# Editing an antibody against ubiquitin from Sulfolobaceae

Let's begin with the surface our antibody covers. On this ubiquitin from Sulfolobaceae, a group of strands displays isoleucine, leucine and valine side chains, bordered by charged residues and by loops with exposed glycines.

Here is the target: MVKVILRGPLSNTFGQSIFLINDDNLISVLKNFDKFGLIIDQGKVKPGYIVLVNGKDSRLLDTVTLGDSDVVEIIPINHGG

And here is our starting antibody, a pair of heavy and light variable domains: VH: QVQLQESGPGLVKPSETLSLTCTVSGFSVRLYAWHWVRQAPGKGLEWLGVIYGSGTTVYNTPFTSRLTISVDTSKNQFSLKLSSVTAADTAVYYCARLTVTDLDHWGQGTLVTVSS VL: EIVLTQSPDFQSVTPKEKVTITCRASQSVDSHLHWYQQKPDQSPKLLIKHASELVSGIPSRFSGSGSGTDFTLTINSLEAEDAATYYCQQDYDMPWTFGQGTKLEIK

Here is the predicted structure of the unmutated complex.
């Protein structure tokens, strides 16, 4: 189970701040709960979010297999300052 | 062994720019999020801002016009510049890696005094 | 910005006693509240993450509880080395904020 941590308003939107997801691919893990397409569009993370895998910026990572020890954080970024 | 170490001038004149560097050993600065936190003498902790691996920065509201956080991957360092300082910016400055995976690491802190 | 208010500001305590420190958030932070210990002339040290998760290597006499707006750090059977200032910190929403601190001294 991959642990997914939602920051800020995302936890209100999805009803809880921590999810345990049984999947090994980052995009599939995110799609598991992103029912309204708020975070993922066309297989990519939308602008306005930082997604960290074990504290590492996902935009700088090669494809990795996720497992029980892995933690994914989703951080919305304020654009209006 | 992971270590963070702040460096820079301990004394800065009012209206000038406070400039600090955090040298990281044991991890690459490239991938992680890096934070600056300060503590005025006898006071509590104040979060200043963060830089993510992508170069995205988020600053605490009072500092948005004065604060720049940057990364130098070739030297494995990240840095703080705080412009137009006053005596109110006198504090111990900490660099930190703050994460949910028990990788929470802090530098030892460096005192910066703003004085004529 | 989310304000964290700790209580008490200061407490003089006897070894072996149970100590309770509270943190109240100005709005819900769900479970995104963390506890730090800071000894004089040292950097902060993470004790508890996500309200109740004990950090690896931290003694089991430390525990945390709460969610939403009301949180508690508990030290069961205080030891002399636990004399320090304790901070709660939230990373629910930017900017991240700390409580004002609670200083524990040994009688």

Every structure and outcome we discuss is computed, and none has been checked by experiment. Numbering runs sequentially along each chain, without an antibody numbering scheme. Residues called heavy or light belong to the antibody, and the rest to the target.

At the outset, the heavy chain covers the hydrophobic strand residues and the loop around Gly55, while the light chain sits around Arg7 and Gly8. We compare each mutant with the parent, the best design so far, and carry an edit forward only if it improves the prediction.

## Heavy Tyr32Thr

Heavy Tyr32, in CDR-H1, rests against the target's Gly55 and Lys56. With threonine here, the predicted interface is far worse than the parent's. The mutant has no reliable docked position, so we can't read its contacts. Probably a short, branched side chain cannot replace a broad ring lying over that loop.

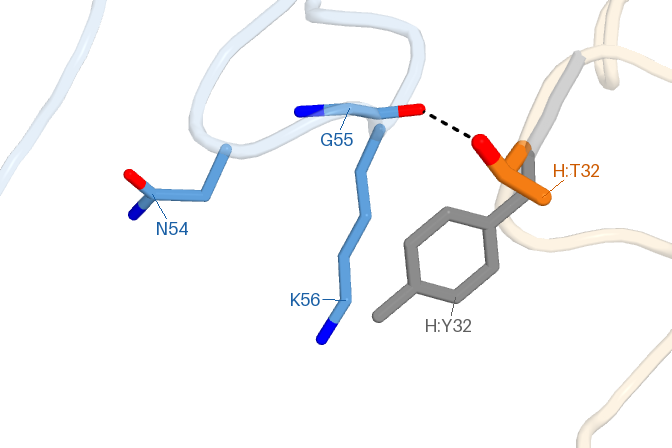
Heavy Tyr32Thr beside Asn54, Gly55 and Lys56, with the old side chain gray, the new one orange and target residues blue. In every panel, a dashed line is a polar contact in that particular model; the text goes by what most predictions agree on, which may be fewer bonds.

## Light Asp91Val

Light Asp91, in CDR-L3, forms a salt bridge with Arg7. For the valine mutant, predicted binding comes out about level with the parent, which we keep. The bridge gives way to a backbone hydrogen bond to Arg7, while heavy Thr56 bonds to Arg59 and heavy Val58 meets Ile77. These additions may offset the lost charge pair.

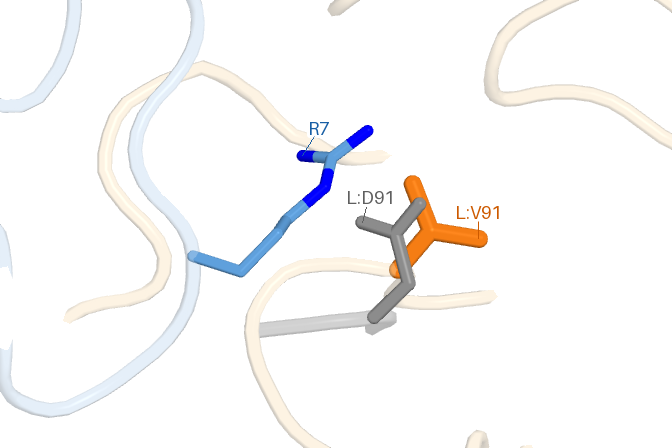
Light Asp91Val beside the target's Arg7.

## Heavy Leu103Phe

Heavy Leu103, in CDR-H3, has no lasting contact with the target. With phenylalanine, we'd expect binding on par with the parent's. The ring finds no steady partner either, which likely explains the indifference. Elsewhere, heavy Val58 gains Ile77 and heavy Leu31 loses Leu61.

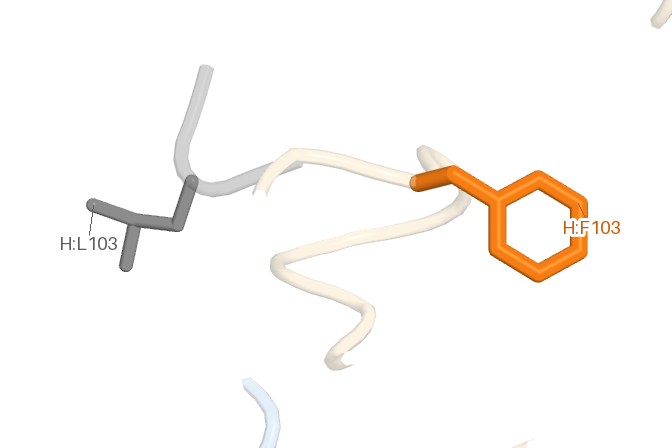
Heavy Leu103Phe, with the old binder laid onto the new pose and no target residue near enough to draw.

## Heavy Tyr52Lys

Heavy Tyr52, in CDR-H2, lies on Ile50, Leu52 and Ile75. The modelled interface for lysine is far poorer than the parent's, and no dependable binding arrangement emerges. Burying a charge against these hydrocarbon side chains is presumably costly.

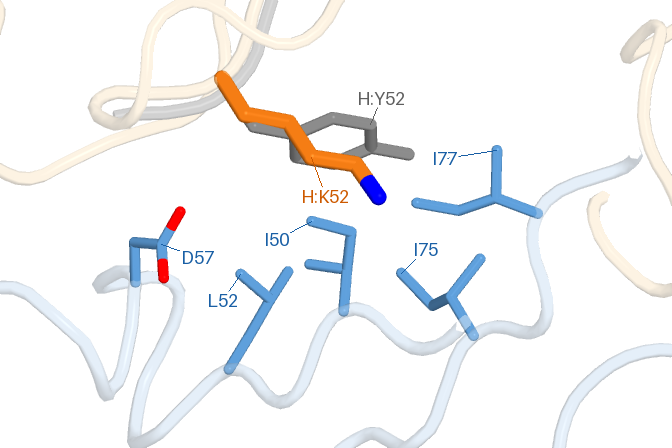
Heavy Tyr52Lys, laid onto the earlier design's pose, near the target's Ile50, Leu52 and Ile75.

## Heavy Tyr52Arg

Now arginine replaces that same tyrosine on the hydrophobic patch. The predicted result is a large loss of binding relative to the parent. Again the antibody cannot be placed with confidence. Arginine has a flat end, but its charge and flexibility probably make it a poor substitute for a ring.

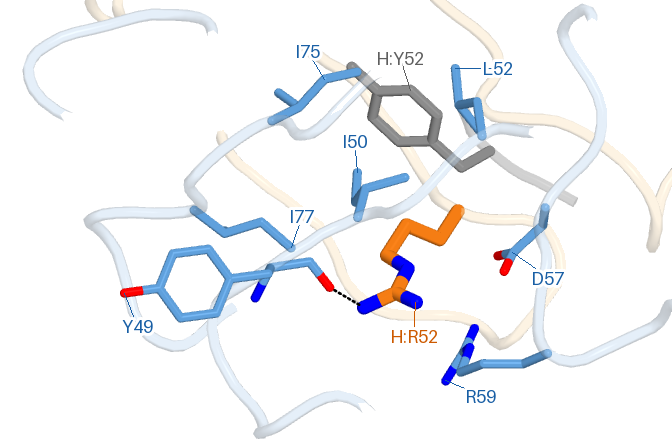
Heavy Tyr52Arg among target residues including Ile50, Leu52, Asp57, Arg59 and Ile75.

## Heavy Val58Leu

Heavy Val58, also in CDR-H2, just grazes Ile77. For leucine, we'd expect binding much like the parent's. The longer side chain does settle against Ile77, but this contact seems to add little, and valine stays.

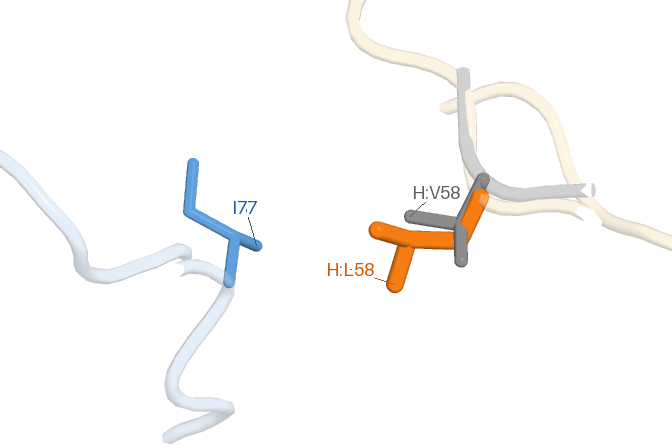
Heavy Val58Leu beside the target's Ile77.

## Light Asp91Tyr

We return to light Asp91 and its salt bridge with Arg7. With tyrosine, the predicted interface is about equal to the parent's. The new residue lies against Arg7 and hydrogen-bonds to it through the backbone. Light Trp96 also meets Arg7, while heavy Leu31 loses Leu61. Packing around the arginine may compensate for the missing bridge, but we keep aspartate.

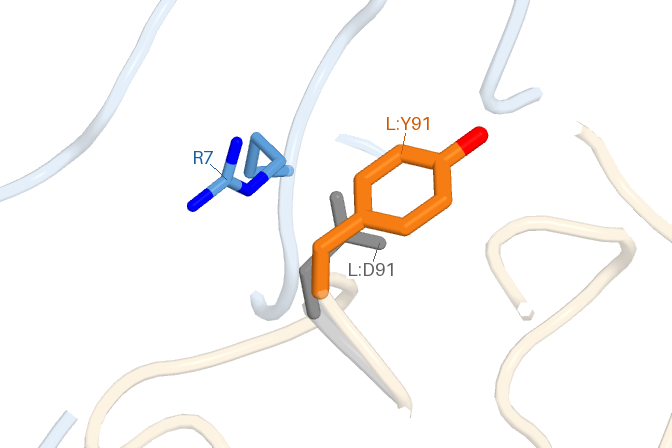
Light Asp91Tyr beside the target's Arg7.

## Heavy Tyr52Met

Next, methionine takes the place of heavy Tyr52 over Ile50, Leu52 and Ile75. Computed binding shows a large loss against the parent, with no trustworthy pose to inspect. Since methionine is uncharged and greasy, hydrophobicity alone seems insufficient. The ring's shape and rigidity probably matter too.

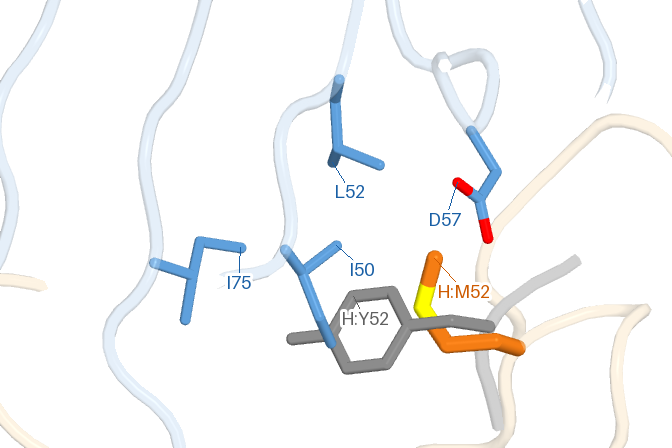
Heavy Tyr52Met near the target's Ile50, Leu52, Asp57 and Ile75.

## Light Tyr92Leu

Light Tyr92, in CDR-L3, presses on Gly8 and hydrogen-bonds to its backbone, as well as to Ser11 and Asn12. With leucine, we'd expect stronger binding than the parent's, so this mutant becomes our parent.

Of those contacts, only the backbone-to-backbone bond with Gly8 survives. However, light His32 now reaches Ile18, and heavy Thr56 reaches Ile77. Leucine may let the surrounding interface seat better, and the lost hydrogen bonds may have been worth little in competition with water.

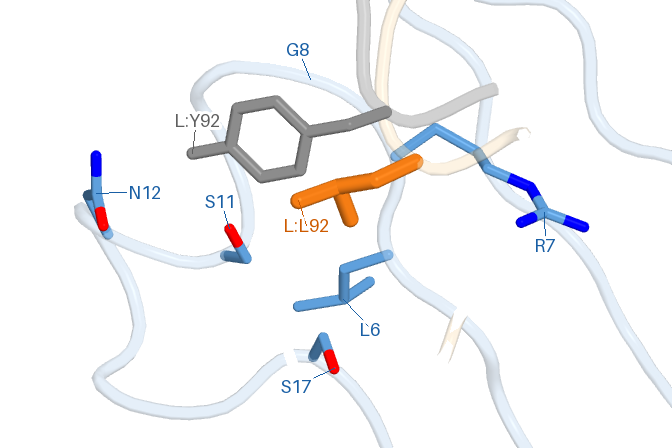
Light Tyr92Leu near the target's Gly8, Ser11 and Asn12.

## Heavy Tyr52Phe

Heavy Tyr52 still covers Ile50, Leu52 and Ile75, and phenylalanine removes just its hydroxyl. The predicted interface is better than the parent's, and we carry the edit forward. The ring touches the same residues, so the contacts alone don't explain the gain. Plausibly it keeps the shape that lysine, arginine and methionine lack, without holding a polar group near a greasy surface.

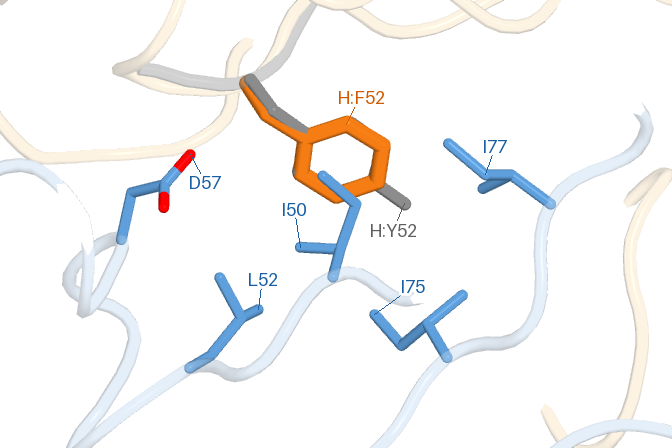
Heavy Tyr52Phe near the target's Ile50, Leu52 and Ile75.

## Light Asp91Tyr in the current parent

Light Asp91 now holds Arg7 by both a salt bridge and a backbone hydrogen bond. Put tyrosine here, and the result is a large loss in predicted binding relative to the parent.

Tyrosine keeps the backbone bond and leans on Arg7, but the bridge is gone. Light His32 also loses Ile18, although heavy Val58 gains Ile77. Remember that this edit is neutral in the starting design. With light Leu92 and heavy Phe52 present, the antibody may sit in a way that depends more on aspartate.

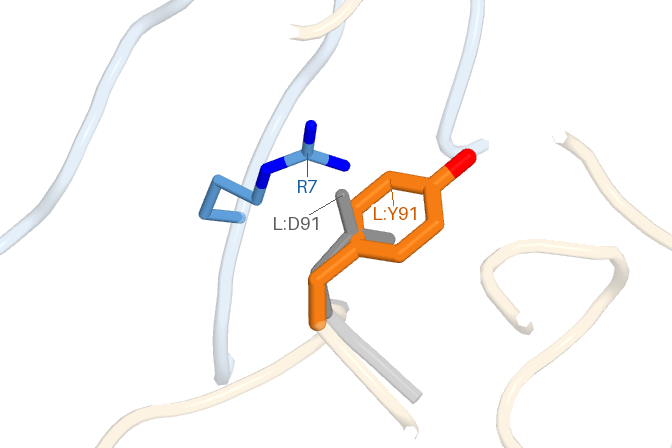
Light Asp91Tyr with the target's Arg7.

## Light Leu92Trp

Light Leu92 meets the target through its backbone bond with Gly8. For tryptophan, we'd expect much weaker binding than the parent's. The bond persists, and the ring touches Gly8 and Ser11. Heavy Ser54 gains Arg59 and heavy Val58 gains Ile77, but light His32 loses its Ser17 bond and Ile18 contact, and heavy Phe52 leaves Leu52. The bulky ring probably shifts the antibody away from more useful contacts.

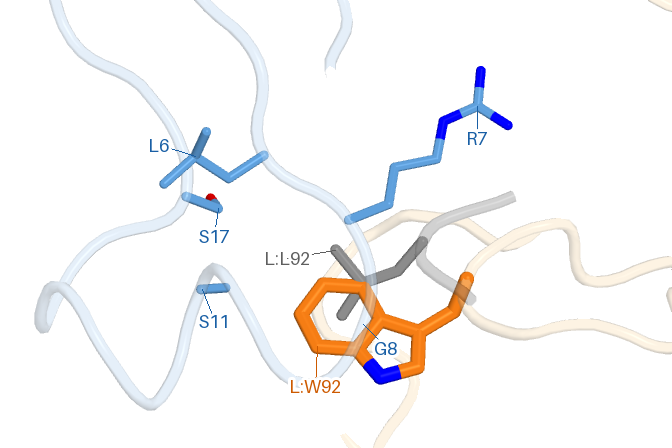
Light Leu92Trp near the target's Gly8, Ser11 and Ser17.

## Light Asp93Arg

Next door, light Asp93 rests on Gly8. With arginine, the modelled interface is worse than the parent's. Arginine keeps Gly8 and adds Pro9, so lost packing is no explanation. Perhaps reversing the charge is unfavorable so near the target's Arg7.

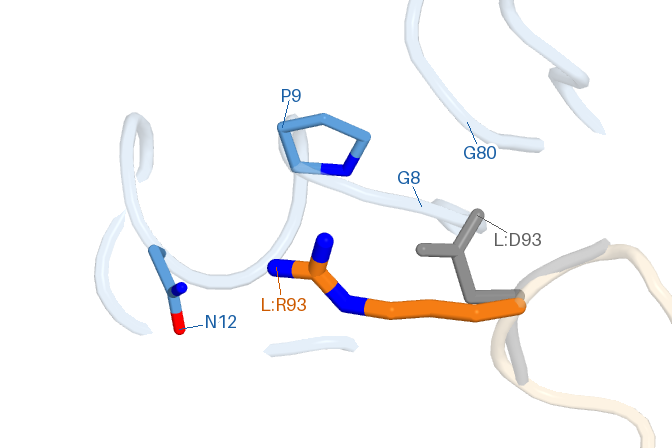
Light Asp93Arg near the target's Gly8, Pro9, Asn12 and Gly80.

## Light His32Asn

Light His32, in CDR-L1, hydrogen-bonds to Ser17 and lies against Ser17 and Ile18. For asparagine, the binding prediction is a loss relative to the parent. Asparagine bonds to Arg7 and Ser17 but gives up the packing. Elsewhere, light Glu53 pairs with Lys3, light Asp91 nestles against Arg7, and heavy Ser54 loses a bond to Asp57. The additions apparently fail to repay the ring's close fit.

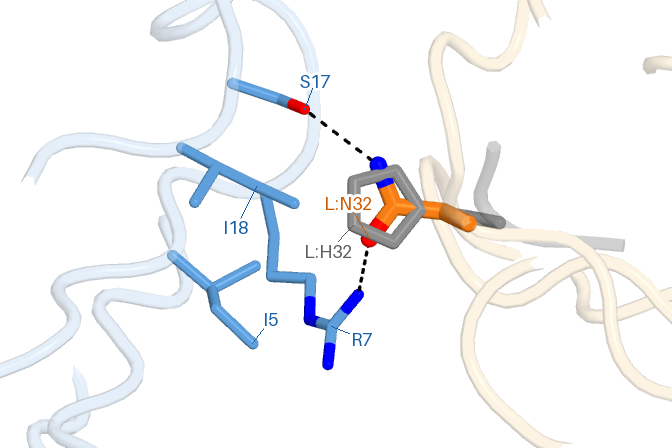
Light His32Asn near the target's Ile5, Arg7, Ser17 and Ile18.

## Light Leu92Val

Back at light Leu92, with its backbone bond to Gly8, the edit is now to valine. We'd expect far weaker binding than the parent's. Valine keeps the bond and touches Gly8, while light Asp93 loses that contact. Light His32 trades its Ser17 bond and Ile18 packing for contacts with Leu6 and Arg7. Both larger and smaller residues trail leucine, which suggests that its particular shape helps position its neighbors.

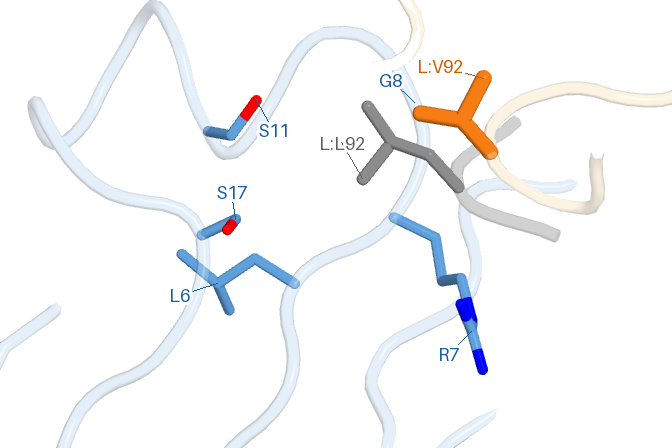
Light Leu92Val near the target's Leu6, Arg7, Gly8 and Ser17.

## Light His32Gln

Glutamine now replaces light His32 against Ser17 and Ile18. The predicted interface is poorer than the parent's. Like asparagine, glutamine bonds to Arg7 and Ser17 and loses the packing. This time no other contacts change, strengthening the inference that the ring's fit matters.

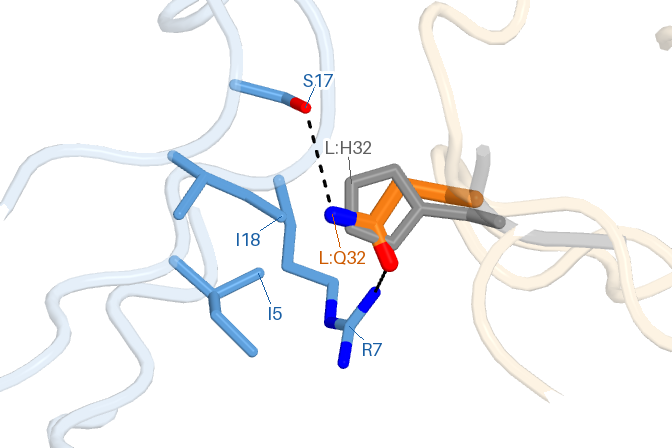
Light His32Gln near the target's Ile5, Arg7, Ser17 and Ile18.

## Heavy Val100Tyr

Heavy Val100, in CDR-H3, touches Ile5, Val71 and Glu73 in the starting design, but has no consistent contact in the parent. With tyrosine, the result is a gain in predicted binding, and we keep the edit. Tyrosine spans Lys3, Ile5, Val71 and Glu73. Its reach probably closes a gap, with a ring suited to the hydrophobic residues and a hydroxyl compatible with their charged neighbors.

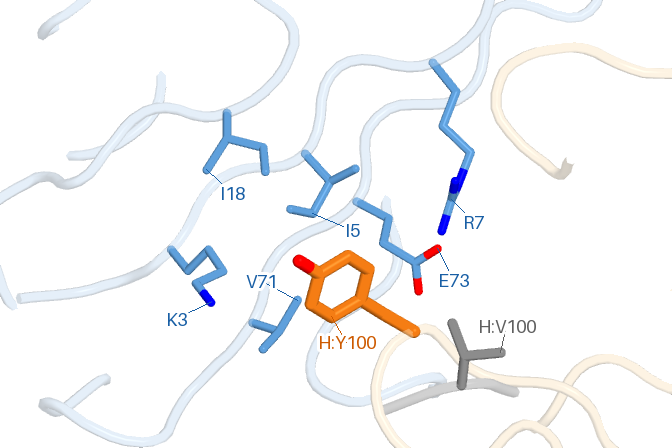
Heavy Val100Tyr near the target's Lys3, Ile5, Val71 and Glu73.

## Light Tyr92Leu, heavy Tyr52Phe and heavy Val100Tyr together

Our best design carries these three edits. Its interface is modelled with confidence, and its predicted binding is far better than the starting antibody's.

Here is its sequence: VH: QVQLQESGPGLVKPSETLSLTCTVSGFSVRLYAWHWVRQAPGKGLEWLGVIFGSGTTVYNTPFTSRLTISVDTSKNQFSLKLSSVTAADTAVYYCARLTYTDLDHWGQGTLVTVSS VL: EIVLTQSPDFQSVTPKEKVTITCRASQSVDSHLHWYQQKPDQSPKLLIKHASELVSGIPSRFSGSGSGTDFTLTINSLEAEDAATYYCQQDLDMPWTFGQGTKLEIK

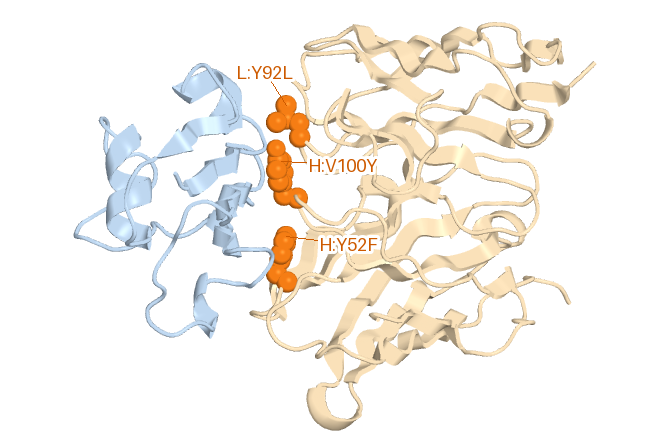
The whole final complex, with the target pale blue, the binder pale orange and side chains that differ from the start as orange spheres.

So what does this target want? On the heavy chain, the predictions favor aromatic rings: phenylalanine at 52 over Ile50, Leu52 and Ile75, tyrosine at 100 across Ile5 and Val71, and tyrosine at 32 against Gly55 and Lys56.

On the light chain, they favor aspartate at 91 to pair with Arg7, leucine at 92 with its backbone bonded to Gly8, and histidine at 32 reaching Ser17 and Ile18. Extra bulk at heavy 58 or 103 makes little predicted difference.

The predictions advise against charged or flexible replacements at heavy 52, threonine at heavy 32, amides at light 32, large rings or valine at light 92, and arginine at light 93. And once light Leu92 and heavy Phe52 are in place, they favor keeping the salt bridge to Arg7 over covering it with a ring.